Designing a nanobody against the toxin RelE

The target is the addiction module toxin RelE from the Parcubacteria group: MNWKIDFSASSLKFLKQNNLEEHFIIDKIKLALRKFKGENININLKKLSGEWEGFYRIRSGRMRIIIEFQFRKNRAHIEEIDWRGNVYK

The starting nanobody, numbered sequentially along its chain: QVQLQESGGGLVQAGGSLRLTCALSERISSFQRLGWFRQPPGKEREFVASLTVPYGTTHYTDSVKGRFTISRDNAENTLYLQMNSLKTEDTAVYYCAARSRDSTGSSSAFSYWGQGTQVTVSS

All structures and binding effects described here are computed rather than measured.

Step 1. T57W+H59N+A109I. In CDR2, Thr57 and His59 hydrogen-bond to target Glu68; in CDR3, Ala109 contacts target Glu51 and Trp52. The predicted effect on affinity is beneficial, and this design becomes the incumbent. In a shifted pose, Trp57 lies against target Lys4, Asp6, Arg75 and His77, Asn59 keeps the Glu68 bond, and Ile109 reaches target Phe55. The larger side chains plausibly bury more surface.

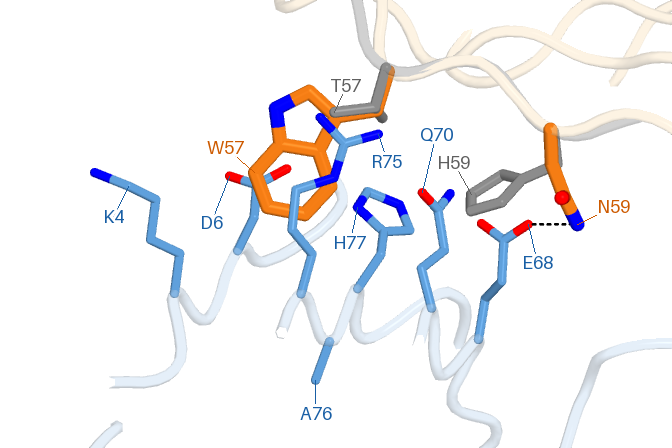
T57W+H59N near target Glu68, Arg75 and His77, with old side chains gray, new ones orange and target residues blue. Throughout, dashed lines are the polar contacts of just the one model drawn; the description keeps to bonds found in a majority of the models.

Step 2. Q32N+R33V+R101W+I109N. In CDR1, Gln32 hydrogen-bonds to target Ser10 and Glu79, and Arg33 pairs with target Glu68 and Glu79. CDR3's Arg101 touches target Ala9, and Ile109 the Glu51 region. Should these changes be adopted, the target is expected to be held far more weakly. No reliable pose emerges; removing positive charge from this acidic face may contribute.

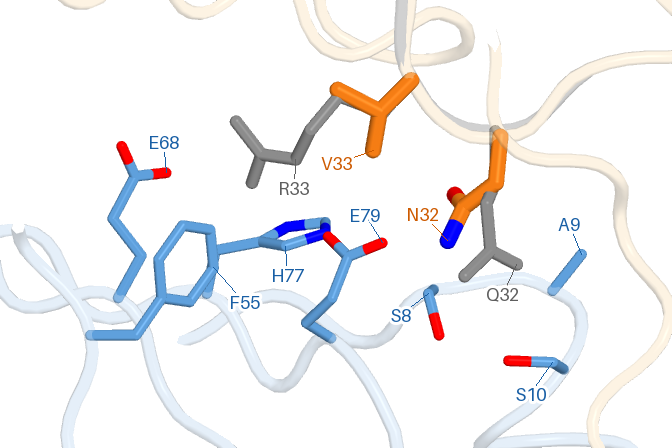
Q32N+R33V, overlaid on the earlier pose near target Ser10, Glu68 and Glu79.

Step 3. Q32R+N59H. Gln32 bonds to target Ser10 and Glu79, Asn59 to target Glu68. Modelled target engagement is greatly reduced relative to the incumbent. Arg32 forms salt bridges with Glu68 and Glu79, but the pose shifts, Arg33 loses Glu79, and His59 makes no Glu68 bond. The new charge seems to displace existing interactions.

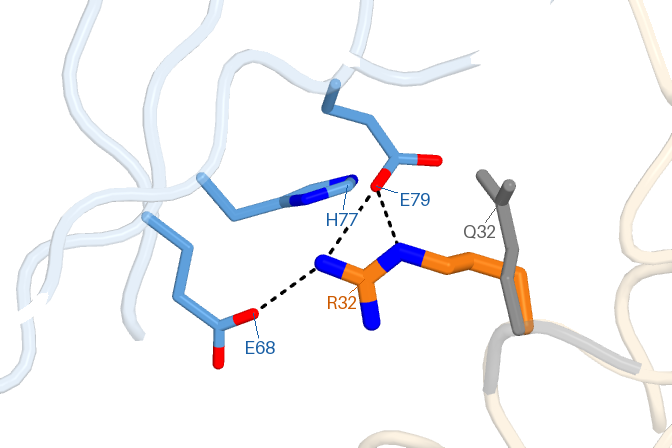
Q32R beside target Glu68, His77 and Glu79.

Step 4. Q32R+W57T+I109G+S111A. Gln32 bonds to target Ser10 and Glu79, Trp57 and Ile109 supply packing, and CDR3's Ser111 has no lasting contact. The resulting nanobody is predicted to bind much more loosely. Arg32 pairs with target Glu79 and Glu80, but Arg33 loses its salt bridges, Thr57 leaves target Arg75 and His77, and Gly109 makes little contact. Lost packing may outweigh the new pairing.

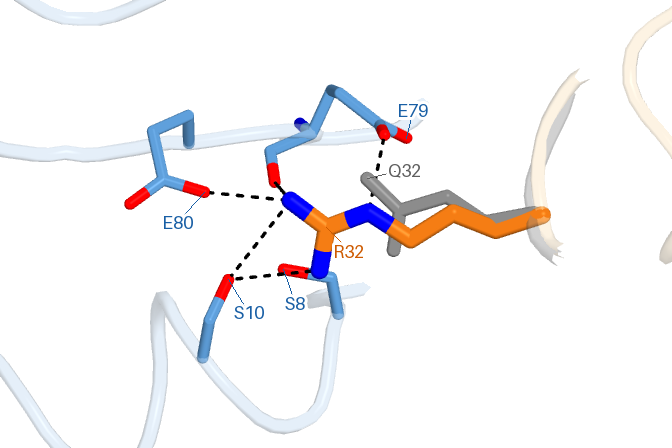
Q32R beside target Ser10, Glu79 and Glu80.

Step 5. R33S+Y55H+S106T+S108V. Arg33 pairs with target Glu68 and Glu79, and CDR2's Tyr55 touches target Asp6. In CDR3, Ser106 and Ser108 hydrogen-bond to target Arg64 and Glu51, respectively. The computed effect on affinity is strongly detrimental. The model finds no convincing pose, perhaps because several polar anchors are disturbed together.

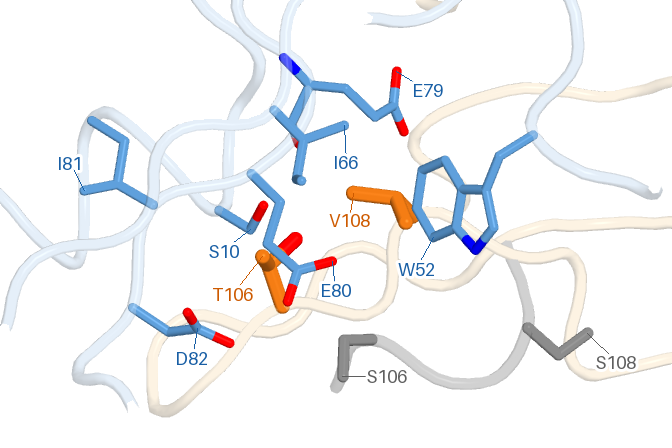
S106T+S108V, overlaid on the earlier pose near target Trp52, Ile66 and Asp82.

Step 6. W57T+N59H. Trp57 covers target Arg75 and His77, and Asn59 bonds to target Glu68. With both reverted, the predicted hold on the target is far weaker. His59 retains the bond, but Thr57 touches only target Gln70, and the shifted pose costs Gln32 its bonds to target Ser10. Ile109 alone therefore appears insufficient to explain the first gain.

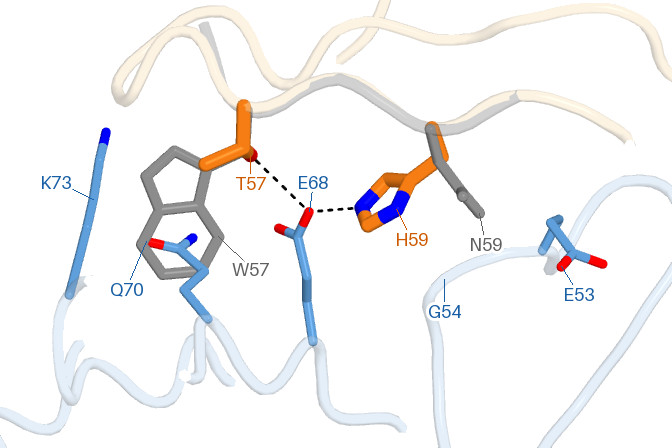
W57T+N59H near target Glu53, Gly54, Glu68 and Gln70.

Step 7. Q32R+P54S+N59H+I109G. Gln32 bonds to target Ser10 and Glu79, Asn59 bonds to target Glu68, Ile109 rests on target Glu51, Trp52 and Phe55, and CDR2's Pro54 has no stable contact. Predicted engagement improves, and all four changes enter the incumbent. The pose shifts: Arg32 pairs with target Glu79 and Glu80, His59 both bonds to and packs against Glu68, and Gly109's backbone bonds to Glu51. Arg33 gives up its salt bridges and bonds to the Glu51 backbone. Ser54 makes no steady contact. The other three changes all appeared in losing designs, so the combination, with Trp57 retained, probably matters.

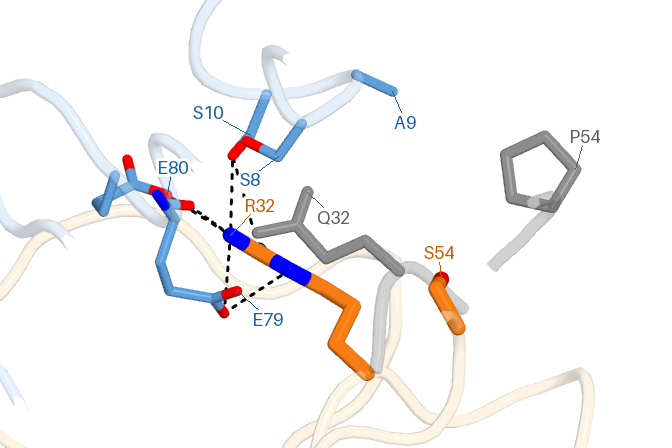
Q32R+P54S near target Ser10, Glu79 and Glu80.

Step 8. T52K+Y55Q+S108H. CDR2's Thr52 hydrogen-bonds to target Glu68, Tyr55 contacts target Asp6, Arg75 and His77, and Ser108 grazes target Glu51 and Trp52. This variant is expected to be a much looser binder. It has no dependable pose. Although lysine complements glutamate in charge, it may be too long for the space Thr52 fills.

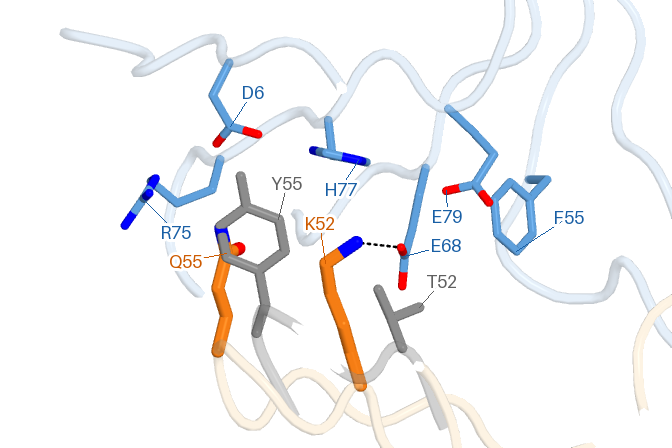
T52K+Y55Q near target Asp6, Glu68, Arg75 and His77.

Step 9. Y55F+S106N+S107T+G109H. Tyr55 bonds to target His77 and Gly109 to target Glu51. Ser106 bonds to target Trp52, Arg64 and Asp82, while neighbouring Ser107 brushes Asp82. The predicted effect on affinity is sharply negative. His109 keeps its backbone bond and Phe55 still touches His77, but Asn106 abandons the serine's network, a likely cost. Thr107 contributes little.

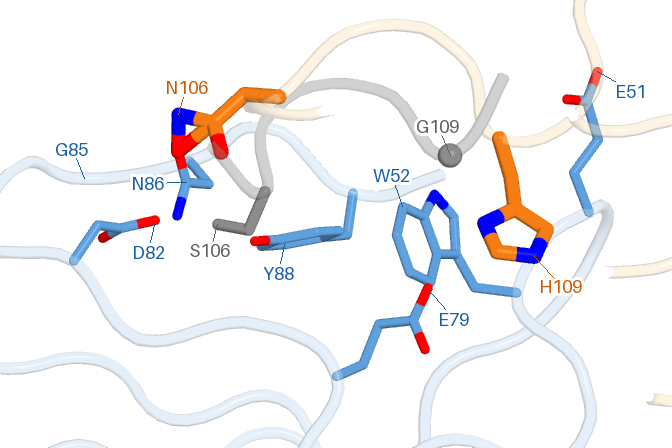
S106N+G109H near target Glu51, Trp52, Asp82 and Asn86.

Step 10. R33N+S107G+G109K+F110Y. Arg33 bonds to the target's Glu51 backbone and lies against its Trp52, Phe55 and Glu79. Gly109 and CDR3's Phe110 bond to Glu51; Ser107 is peripheral. If these changes are made, the target should be held far more weakly, the model predicts. Tyr110 preserves its contacts, but Asn33 and Lys109 scarcely reach the target. Arginine's length at 33 probably matters alongside its charge.

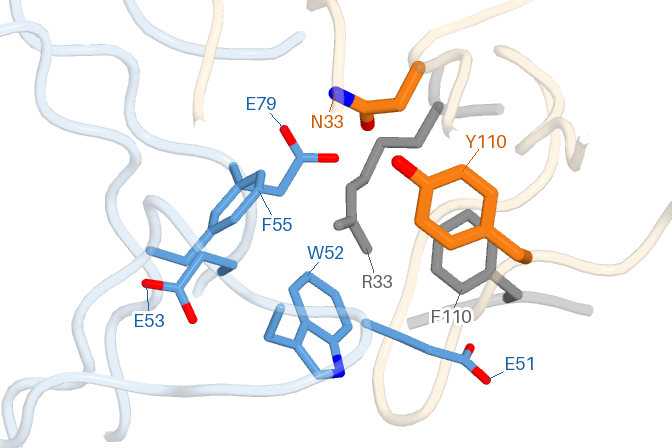
R33N+F110Y near target Glu51, Trp52 and Phe55.

Step 11. R32T+S50G+T52S+G105L. Arg32 pairs with target Glu79 and Glu80, CDR2's Ser50 skims target Glu53, Thr52 bonds to target Glu68, and CDR3's Gly105 bonds through its backbone to Glu80. Computed engagement falls far below the incumbent's. Leu105 gains packing on target Glu80, Asp82 and Tyr88, but the salt bridges and hydrogen bonds at the changed positions vanish. Nonpolar bulk seems a poor exchange for them.

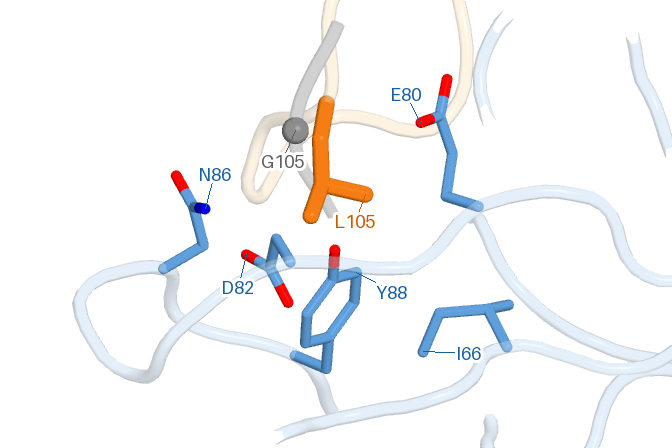
G105L beside target Glu80, Asp82 and Tyr88.

Step 12. R32E+Y55T+S108G. Arg32 pairs with target Glu79 and Glu80, Tyr55 bonds to target His77, and Ser108 makes only glancing contact. The result is a much looser binder by prediction. Glu32 bonds to target Ser10 but sits close to the like-charged Glu79, and binder Arg99 loses its Glu79 salt bridge. Thr55 still touches His77. Repulsion is the likeliest explanation.

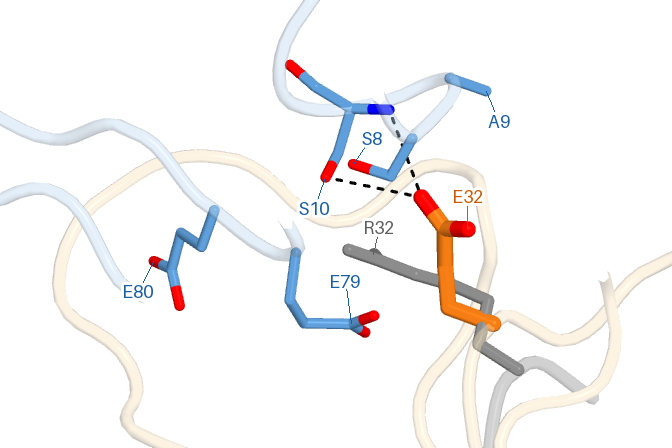
R32E beside target Ser10, Glu79 and Glu80.

Step 13. R99L+S106I. CDR3's Arg99 pairs with target Glu79 and Glu80 and rests on target Trp52; Ser106 bonds to Trp52 and target Arg64 and Asp82. The expected effect on affinity is severely detrimental. Leu99 loses touch, while Ile106 packs in place but keeps only a backbone bond to Asp82. These charged surroundings apparently favor polar partners.

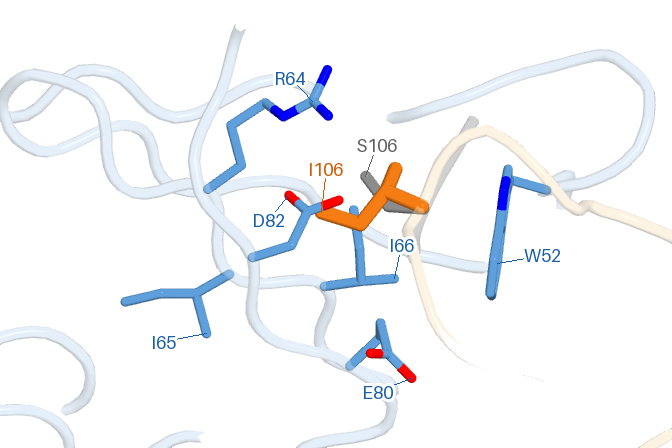
S106I among target Arg64, Ile66, Glu80 and Asp82.

Step 14. R99Y+S107K+G109N. Arg99 pairs with target Glu79 and Glu80, Ser107 brushes target Asp82, and Gly109 bonds to target Glu51. Adopting these changes would greatly weaken the predicted hold. Lys107 reaches target Val87 and Asn109 bonds to the Glu51 backbone, but Tyr99 finds no steady partner, and in the shifted pose Arg32 also loses Glu80. Leaving that acidic pair undercompensated is probably costly.

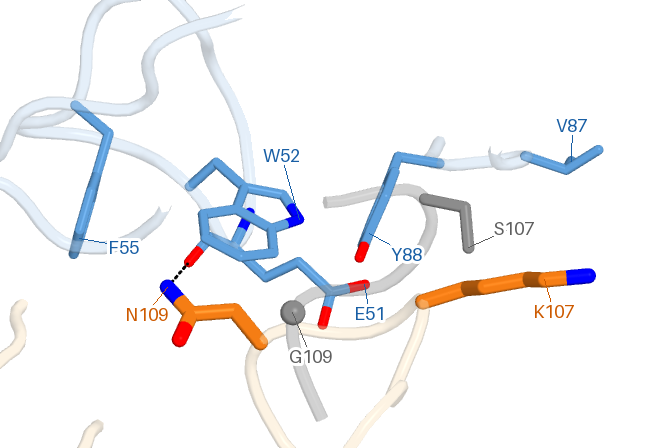
G109N+S107K near target Glu51, Trp52 and Val87.

Step 15. W57H+H59M+S106H+G109Y. Trp57 spans target Glu68, Gln70, Arg75 and His77. His59 bonds to Glu68, Ser106 to target Trp52, Arg64 and Asp82, and Gly109 to target Glu51. Modelled engagement is much reduced. Tyr109 adds packing and a bond to target Glu79, but His57 covers less, Met59 loses Glu68, and His106 retains only the Asp82 bond. Tyrosine's bulk may also displace Arg33, which leaves Glu51 and Trp52.

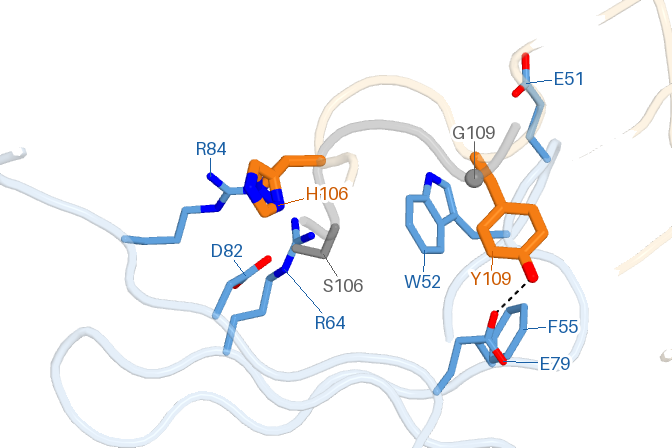
S106H+G109Y near target Glu51, Trp52, Arg64 and Asp82.

Step 16. Y55S+F110L. Tyr55 contacts target Asp6, Arg75 and His77, and Phe110 packs against target Glu51. This pair yields a far looser predicted binder. Ser55 loses all those contacts. Leu110 keeps its own, but Gly109's Glu51 bond and Arg99's salt bridge to target Glu79 disappear. Lost His77 packing or a less well supported CDR3 could be responsible.

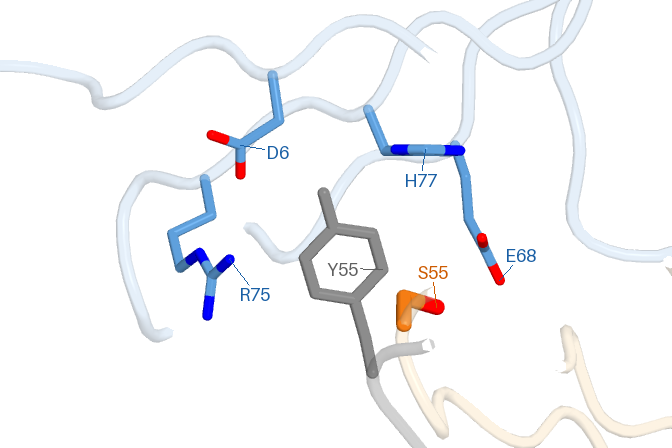
Y55S near target Asp6, Glu68, Arg75 and His77.

Step 17. Y55K+W57S+R99N. Tyr55 and Trp57 cover target Arg75 and His77, and Arg99 pairs with target Glu79 and Glu80. The computed effect on affinity is heavily unfavorable. No credible pose remains, plausibly because aromatic packing and salt bridges are removed at once.

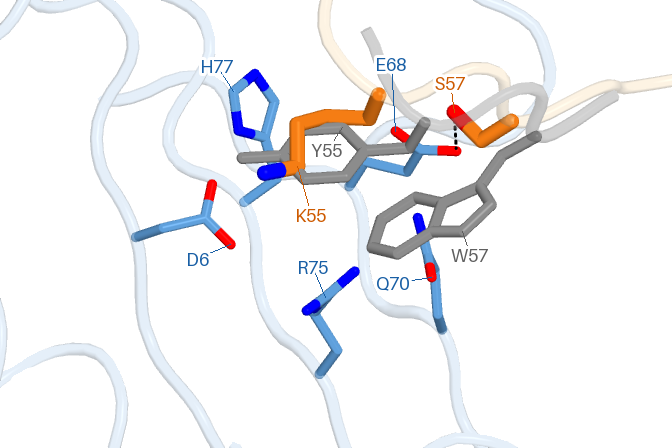
Y55K+W57S near target Gln70, Arg75 and His77.

Step 18. F31I+Y55T. CDR1's Phe31 has no persistent contact, while Tyr55 touches target Asp6 and Arg75 and bonds to target His77. With these changes the target is predicted to be held more tightly, and both join the incumbent. Ile31 stays off the interface, Thr55 keeps only His77 packing, and Arg32 loses its bond to target Ser10. Trp57, however, extends onto target Phe69 and Ala76. It may seat better, but it also reached Ala76 in losing variants, so the contacts do not fully explain the gain. Y55T's presence here does suggest that it was not the main liability in step 12.

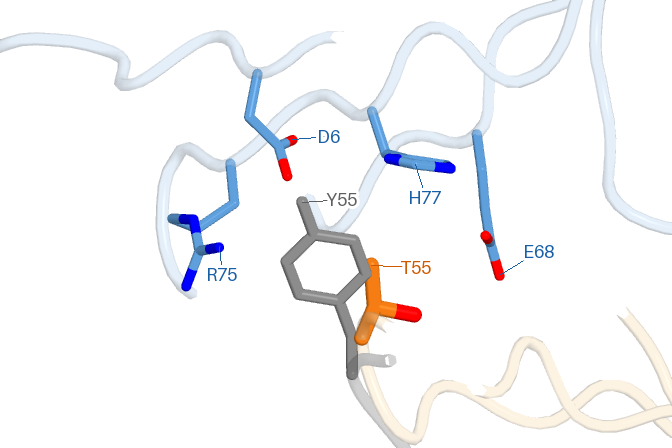
Y55T near target Asp6, Glu68, Arg75 and His77.

The best design carries F31I+Q32R+P54S+Y55T+T57W+A109G and is predicted to bind far better than the starting nanobody, with a confidently modelled interface: QVQLQESGGGLVQAGGSLRLTCALSERISSIRRLGWFRQPPGKEREFVASLTVSTGWTHYTDSVKGRFTISRDNAENTLYLQMNSLKTEDTAVYYCAARSRDSTGSSSGFSYWGQGTQVTVSS

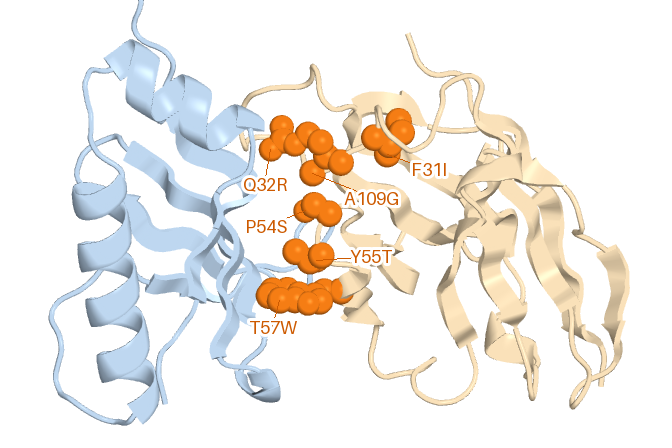
The final complex, with the target pale blue, the binder pale orange and side chains that differ from the start as orange spheres.

Every step combined changes, so preferences at single positions are inferences. The predictions favor arginines at binder positions 32 and 99, facing target Glu79 and Glu80, and another at 33, lying across target Trp52 and Phe55. They favor a broad tryptophan at 57 over the target strands bearing Glu68 to Gln70 and Arg75 to His77. Beside it, Thr52 and His59 hydrogen-bond to target Glu68, and threonine suffices at 55.

In CDR3, small residues are favored: Gly105 bonding to target Glu80, Ser106 to target Trp52, Arg64 and Asp82, and Gly109 to target Glu51. Binder Phe110 and framework Phe37 and Trp113 pack around that glutamate.

The predictions disfavor an acid at 32, uncharged replacements for any of the three arginines, a smaller residue at 57, and added bulk at 105 or 106. Extra packing generally fails to compensate when salt bridges and hydrogen bonds are lost.